# Designing a minibinder against a bacterial thioesterase domain

The target is a thioesterase domain-containing protein from an Alphaproteobacteria bacterium.

Target sequence: MATSSTTTTPLPDFLSEAGWEIHDTTSPFTAPHGRMYQKFDADGVCWRAFQARDEHCNGAGIIHGGMLMTFADALMGMTVAHNARSTALTVRMTTDLLSIARPGDWVIGQAKVSKLTRSVAFVGAEAHVGKRPLIACQGLFKLMRRRELRSHRQK

The binder is a 64-residue minibinder, which at the outset has no well-defined predicted binding pose.

Starting sequence: MKITGEQIGQPVIKQLIDDEGKVNPELFDLDDPEDRKELKEVLLYLKENYPEESKPIRERYGVN

The predicted pose of the binder on its target:
């Protein structure tokens, strides 16, 4: 019987660096994407990594751009929540898909809040495979401090 | 042919403003002194990081 907490295959060297932990989300949208690894730096930067698998691919056998966008959105949202100690909602996210990733590649991302105010956060994220840039993002998040939810609706 | 602010990959700043270039009322209530202070803080950040894109809204709210 194989277990996810014990493996005979060595993990990549970067995961032996201090602070990396398994991050198995139970979020309904992200949990099917598999195990992630995560750490926070003292400056509030969040790092997240995963090994690309066949299940992440499009029909051409390369990692789906939507998978990379989901990874970046979740990474930015976690980074905001960590730094703001508040639930955050994505308001806008812009993404540049800079290169491709394939099954077996380790995708390592980092995100940092560049400006945090009372009700909004600006955050940037990027991810790489080795030294090769893969994705770059900018995000605007709304902080949900006490259910101060007001959405502009055209009704 | 010119693509307006609806183009793909729109700058994050577009969610801060309405169609007339005024600050989005769903984000800030300018009758609230704390929101006015916060808006100034946001606009100074935008001056540093998006100087050209933010210029119209900064001029509207007096943040050179």
């Amino acid at each position: 019987m194989a277990t996810s907490s014990t493996t005979t295959t060595p993990l990549p060297d970067f995961l032996s660096e201090a602070g990396w932990e398994i991050h198995d989300t139970t979020s309904p949208f992200t949990a099917p994407h598999g195990r992630m690894y995560q750490k926070f730096d003292a400056d509030g930067v969040c790092w997240r990594a995963f090994q690309a698998r066949d299940e992440h691919c499009n029909g051409a056998g390369i990692i789906h751009g939507g998978m990379l966008m989901t990874f970046a959105d979740a990474l930015m949202g976690m980074t905001v929540a960590h730094n703001a100690r508040s639930t955050a909602l994505t308001v806008r996210m812009t993404t540049d898909l800079l290169s491709i990733a394939r099954p077996g590649d380790w995708v390592i991302g980092q995100a940092k809040v560049s400006k945090l105010t009372r009700s909004v956060a600006f955050v940037g994220a990027e991810a790489h495979v080795g030294k090769r840039p893969l994705i770059a993002c900018q995000g605007l998040f709304k902080l949900m401090r006490r259910r101060e939810l007001r959405s502009h609706r055209q009704k | 042919m010119k693509i307006t602010g609806e183009q793909i990959g729109q700058p994050v700043i577009k969610q801060l403003i309405d169609d007339e270039g005024k600050v989005n009322p769903e984000l800030f209530d300018l009758d609230d002194p704390e929101d006015r202070k916060e808006l100034k803080e946001v606009l100074l950040y935008l001056k540093e990081n998006y100087p050209e894109e933010s210029k119209p809204i900064r001029e509207r709210y007096g943040v050179n």

The target site is mostly β-strand, including Val91 to Asp96, Phe122 and Gln138 to Lys142. Beside these lie a loop, Thr117 to Ser119, and the helical Arg150. Residues numbered above 64 always belong to the target.

None of these binders has been made or assayed; all structures and outcomes are computed. Each mutant is built on, and compared with, the working design, meaning the best so far.

## 1. Gln15Met/Tyr45Trp

Gln15Met/Tyr45Trp is predicted to strengthen binding, and a defined pose emerges. Met15, in the binder's first helix, lies against the target's Arg92, Gln138, Gly139 and Leu140. Trp45, in the second helix, rests on Ser114, Lys115 and Phe122. Both offer more nonpolar surface than their predecessors, which plausibly suits these strands, though their contributions cannot be separated. This becomes the working design.

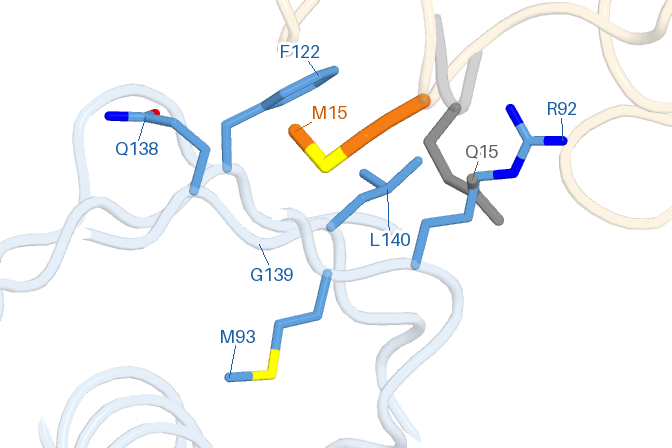
Gln15Met near target Arg92, Gln138 and Leu140, with the old binder laid onto the new pose (old side chain gray, new orange, target residues blue). Dashes in these pictures mark polar contacts in a single prediction; the text goes by what most predictions agree on, which may be fewer bonds.

## 2. Asp35Arg/Glu41Tyr

In the modelled complex, Asp35Arg/Glu41Tyr sharply reduces affinity. Both original acids sit in the second helix and form salt bridges, Asp35 with the target's Arg118 and Glu41 with Lys115. The mutant has no reliable pose. Reversing one charge and removing the other probably makes this helix a poor partner for a basic surface, and neither mutation is kept.

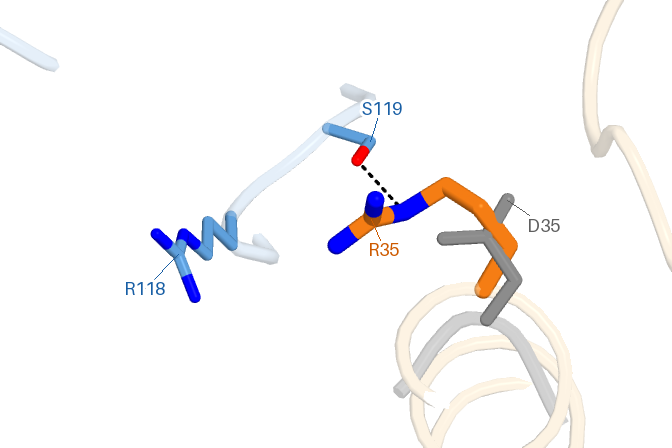
Asp35Arg beside target Arg118 and Ser119.

## 3. Glu26Thr/Phe28Asn/Glu38Asp

If the binder takes on Glu26Thr/Phe28Asn/Glu38Asp, its predicted engagement is severely impaired. In the binder's loop, Glu26 only grazes the target's Lys142, while Phe28 covers Val120. Glu38, in the second helix, hydrogen-bonds to Thr117, Ser119 and the target loop's backbone, and pairs with Arg118. Losing a ring and shortening this acid could each contribute, but no dependable pose remains to examine. The mutant is discarded.

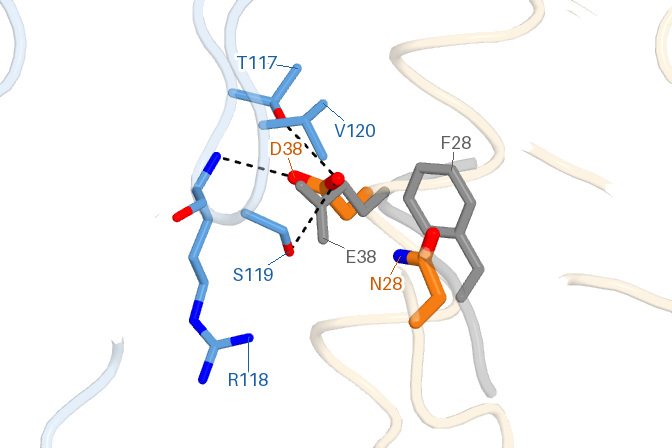
Glu38Asp and Phe28Asn near target Thr117 to Val120.

## 4. Lys14Arg/Ile17Val/Glu38Lys

For Lys14Arg/Ile17Val/Glu38Lys, association is computed to be strongly disfavored, and the pose becomes uncertain. Binder Lys14 and Ile17 originally hydrogen-bond to the target's Arg92 through their backbones, which conservative substitutions could preserve. The likelier cause is Lys38, which replaces a hydrogen-bond acceptor with a positive charge beside Arg118. The working design stands.

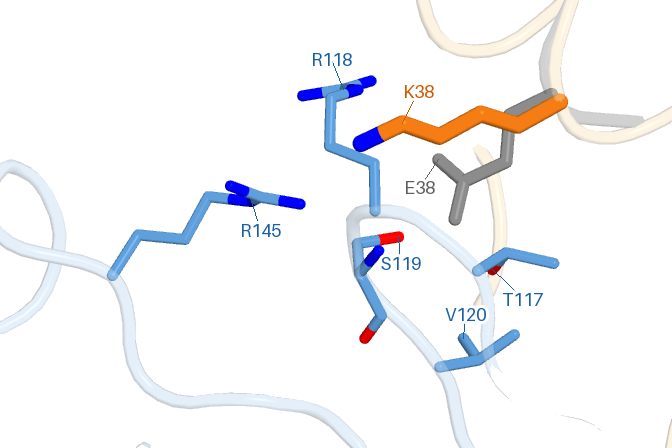
Glu38Lys near target Thr117, Arg118 and Ser119, with the mutant laid onto the earlier pose.

## 5. Pro11Ala

With Pro11Ala, the predicted grip on the target tightens. Pro11, in the first helix, touches the target's Thr94. Alanine keeps that contact and adds Gln138, while the binder's Met15 now reaches Thr94 too. Removing the rigid proline ring may let the helix settle more closely onto the strands. Ala11 is carried forward.

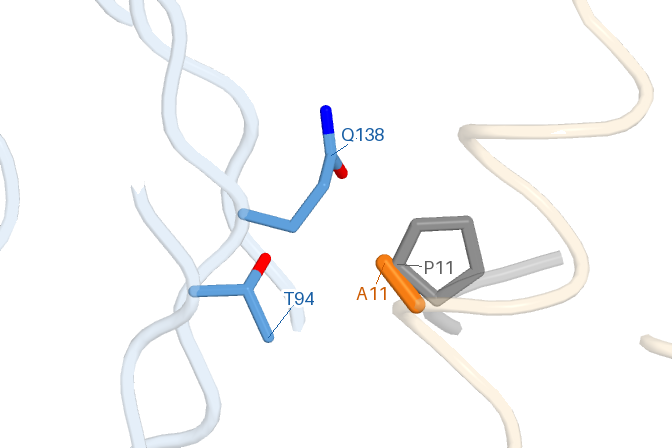
Pro11Ala beside target Thr94 and Gln138.

## 6. Ile3His/Met15Asp/Glu34Leu

Ile3His/Met15Asp/Glu34Leu is predicted to weaken binding greatly, leaving no settled pose. In the working design, Ile3 leans on the target's Asp96, Glu34 brushes Arg118, and Met15 spans Arg92, Thr94 and Gln138 to Leu140. A short, charged aspartate is unlikely to fill methionine's place and would be costly to bury, although the other mutations may share the blame. All are dropped.

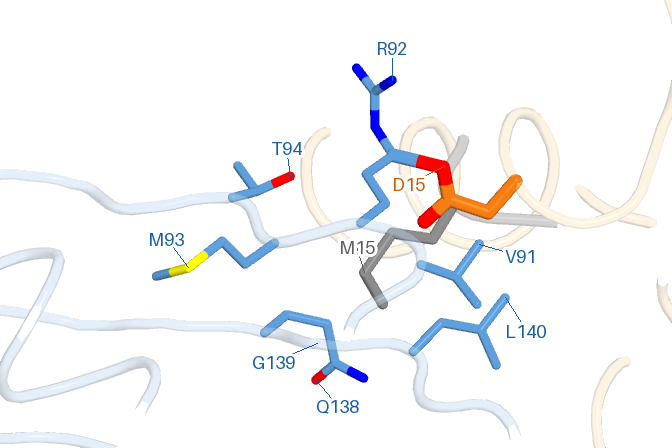
Met15Asp among target Arg92, Thr94, Gln138 and Leu140.

## 7. Asn24Asp/Glu26Ile/Glu52Lys

The Asn24Asp/Glu26Ile/Glu52Lys mutant shows enhanced affinity in the model. Asn24, in the binder's loop, hardly meets the target's Val91, whereas Asp24 forms a salt bridge with Arg92. Position 26 trades faint contacts with Lys142 and Arg153 for faint ones with Val91 and Lys142. Position 52, in the third helix, has no lasting target contact either way. A backbone hydrogen bond to Arg92 also moves from binder Lys14 to Met15.

The new charge pair is the most plausible benefit, though it is not tested alone. All three mutations enter the working design.

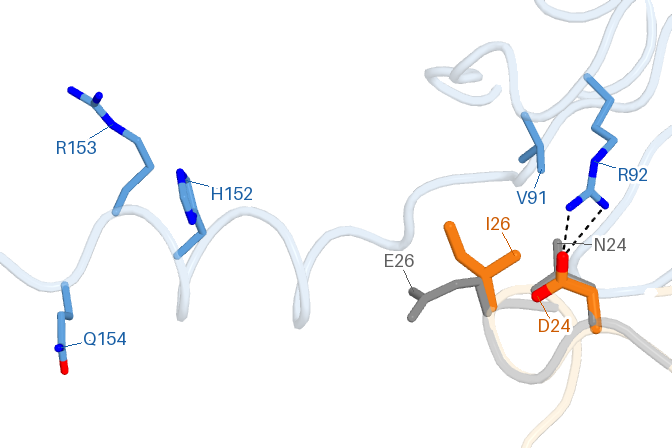
Glu26Ile and Asn24Asp near target Val91, Arg92 and Arg153.

## 8. Ile17Thr/Phe28Leu

Should the binder take on Ile17Thr/Phe28Leu, its engagement is expected to suffer. Position 17 skims the target's Arg92 before and after. Leu28, however, loses phenylalanine's packing on Val120 and only grazes Ser119, and binder Glu38 loses its hydrogen bond to the Arg118 backbone. Leucine is hydrophobic but seems to lack the shape needed here. The pair is set aside.

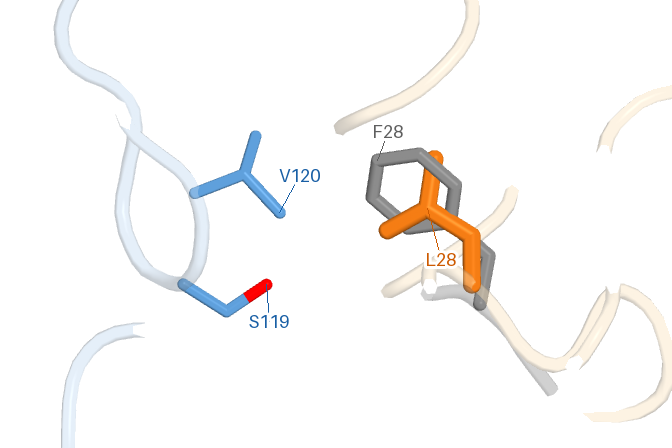
Phe28Leu beside target Ser119 and Val120.

## 9. Met15Asn/Ile26Tyr/Leu27Phe

With Met15Asn/Ile26Tyr/Leu27Phe, predicted association is less favorable than for the working design. Asn15 hydrogen-bonds to the target's Thr94 and the Gln138 backbone, but packs only against Arg92 and Leu140. Tyr26 presses more fully on Val91 and Lys142. Phe27 adds Arg92 and Val120 to leucine's contacts but loses the backbone hydrogen bond to Lys142.

Elsewhere, the first helix gains packing while the second loses some against the target loop. New contacts need not repay those they displace, and the mutant is not retained.

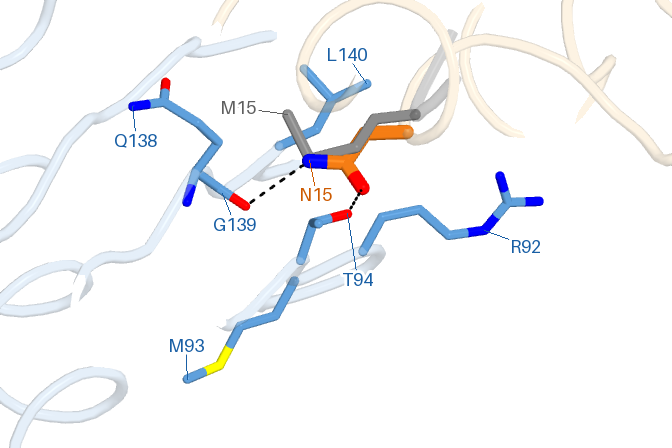
Met15Asn near target Arg92, Thr94, Gln138 and Leu140.

## 10. Leu27Met

Leu27Met loosens the computed grip. Like leucine, Met27 sits against the target's Val91 and Leu140 and makes a backbone hydrogen bond to Lys142; it also reaches Val120. These contacts do not explain the decline, though ordering a more flexible side chain may carry a cost. Leu27 stays for this step.

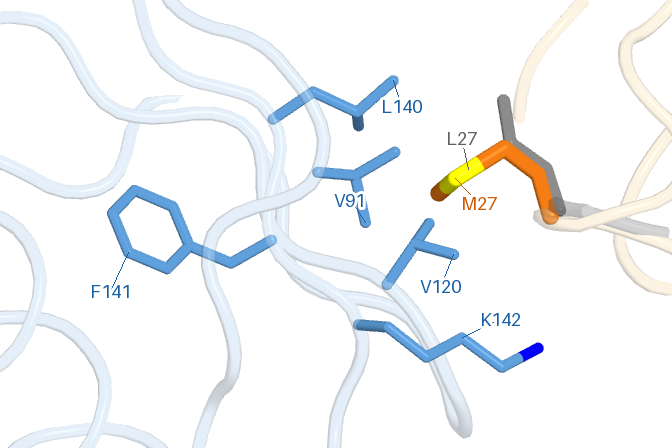
Leu27Met among target Val91, Val120, Leu140 and Lys142.

## 11. Val12Ile/Asp18Asn/Leu27Val

Calculation predicts stronger binding for Val12Ile/Asp18Asn/Leu27Val. Ile12, in the first helix, contacts the target's Phe122 as valine does, and position 18 remains without a steady partner. Val27 keeps Leu140 and the backbone bond to Lys142 but gives up Val91. Binder Ile26 now packs on Val91 and Asp24 on Arg92, although Glu38 loses its bond to the Arg118 backbone.

A smaller residue at 27 may let the binder's loop seat better, consistent with the poorer methionine and phenylalanine mutants, but the credit cannot be assigned. This is the new working design.

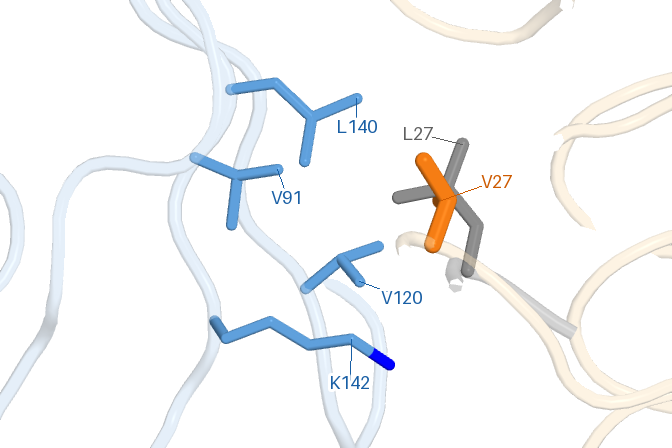
Leu27Val near target Val91, Leu140 and Lys142.

## 12. Met15Ile/Phe28Trp/Glu38Val

In complex with the target, Met15Ile/Phe28Trp/Glu38Val has much lower predicted affinity and no trustworthy pose. Branched isoleucine may not reproduce methionine's fit across the strands, and tryptophan may be too large for phenylalanine's place on the target's Val120. Valine cannot supply Glu38's side-chain hydrogen bonds or its salt bridge, which in this working design is with Arg150. The mutant is rejected.

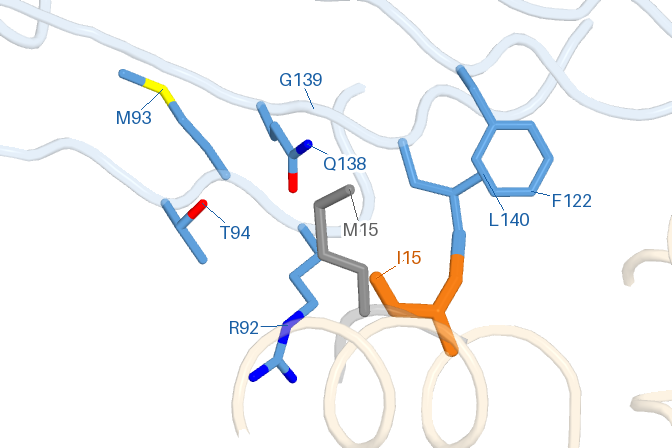
Met15Ile among target Arg92, Thr94, Gln138 and Leu140.

## 13. Ile26Phe/Phe28Asp/Glu34Asp

If the binder carries Ile26Phe/Phe28Asp/Glu34Asp, its modelled engagement is badly impaired. Phe26 preserves the contact with the target's Val91, but Asp28 abandons Val120 and finds no stable partner. Glu34 in the working design forms a salt bridge with Arg118, which the shorter Asp34 scarcely reaches. Either loss could matter, and none of the mutations is adopted.

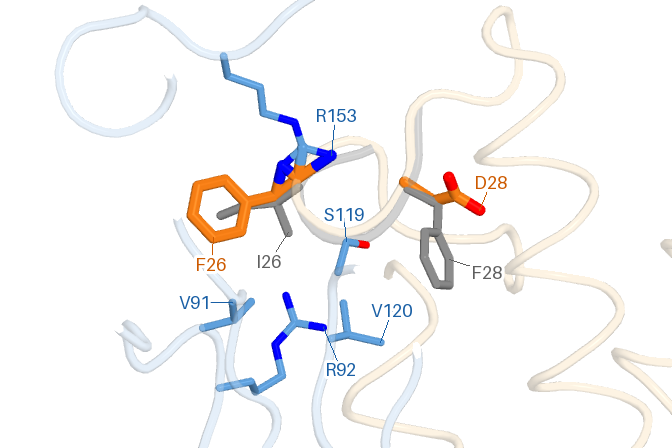
Ile26Phe and Phe28Asp near target Val91, Ser119 and Val120.

## 14. Ile12Val/Asp24Thr/Glu38Asp

For Ile12Val/Asp24Thr/Glu38Asp, association is predicted to be far less favorable. Val12 still meets the target's Phe122, but Thr24 loses both the packing and the salt bridge with Arg92. Asp38 retains hydrogen bonds to Thr117 and Ser119, yet loses its packing on the loop and its bridge to Arg150, suggesting that length matters as well as charge. Binder Met1 and Met15 also shed contacts, and gains at Lys14 and Leu16 apparently do not compensate. The working design is unchanged.

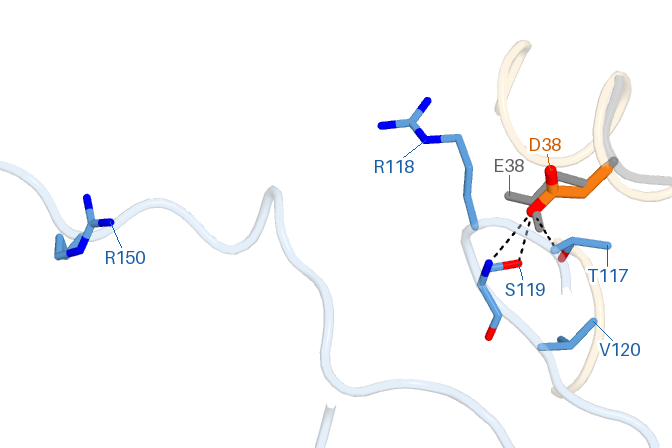
Glu38Asp near target Thr117, Ser119 and Arg150.

## 15. Ile17Thr

With Ile17Thr, the predicted grip neither tightens nor loosens appreciably. Both residues hydrogen-bond to the target's Arg92 through the backbone, so the side chain probably matters little. This points to Phe28Leu as the cause of the decline in mutant 8, although the background differs. Ile17 is retained.

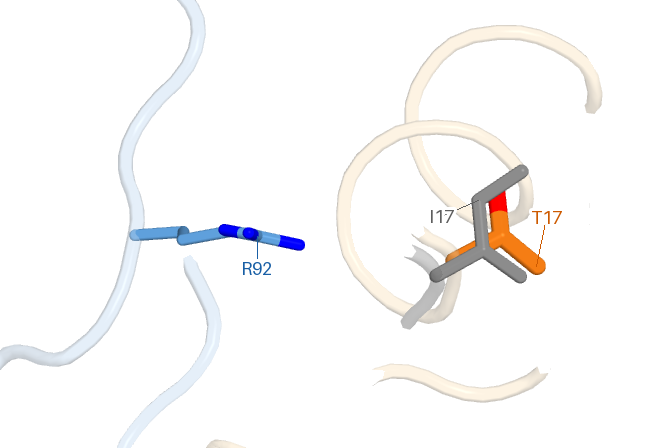
Ile17Thr beside target Arg92.

## 16. Leu16Ile/Glu34Tyr/Val42Ile

Leu16Ile/Glu34Tyr/Val42Ile is predicted to weaken binding. Position 16 exchanges glancing contacts with the target's Arg92 and Leu140 for packing on Phe122, and Ile42 adds Thr117 to valine's Phe122 contact. However, Tyr34 forfeits the Arg118 salt bridge, and binder Ala11 and Met15 both lose Thr94. These losses seem to outweigh the added packing, so the mutant is dropped.

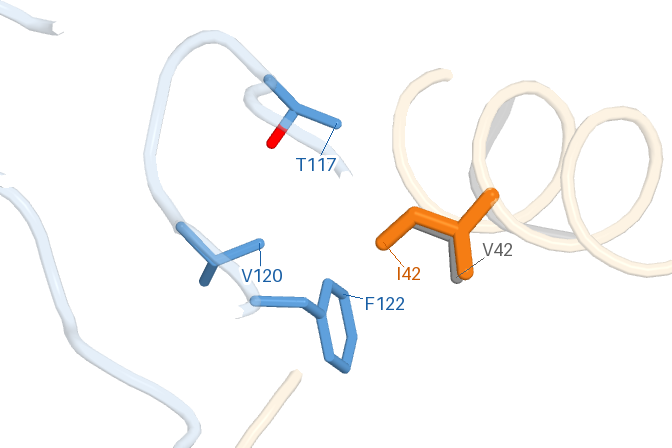
Val42Ile near target Thr117 and Phe122.

## What this target wants

The best design is mutant 11, which combines the mutations from mutants 1, 5, 7 and 11. It has a well-defined modelled interface and is predicted to bind far better than the starting design.

Final sequence: MKITGEQIGQAIIKMLINDEGKVDPIVFDLDDPEDRKELKEVLLWLKENYPKESKPIRERYGVN

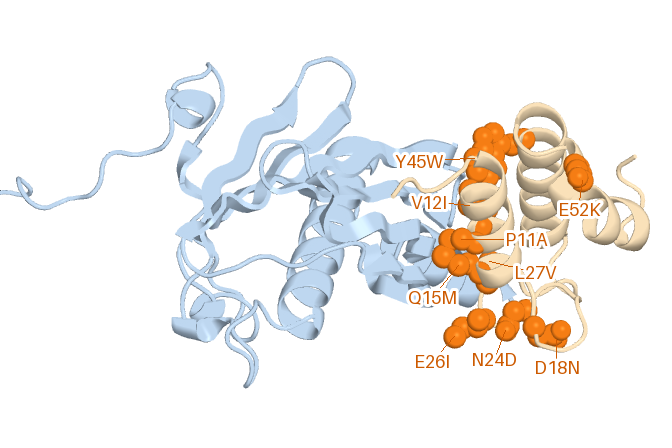
The final complex, with the target pale blue, the binder pale orange and side chains that differ from the start as orange spheres.

On the strands, the predictions favor well-fitted nonpolar side chains. Binder Met15 spans the target's Arg92, Thr94 and Gln138 to Leu140, with a small Ala11 alongside. Ile12, Val42 and Trp45 gather on Phe122, while the binder's loop places Ile26 on Val91, a compact Val27 on Leu140 and Phe28 on Val120.

Around this core, they favor acids facing the target's basic residues: Asp24 for Arg92, Glu34 for Arg118, Glu41 for Lys115, and Asp35 and Glu38 for Arg150. Glu38 also hydrogen-bonds to the Thr117 to Ser119 loop.

The predictions argue against proline at binder position 11, longer or bulkier residues at 27, and shortening, neutralizing or reversing the second helix's acids. Every mutant that replaces Met15, Phe28 or Glu38 fares worse, though always with other mutations present, so the evidence for each is indirect.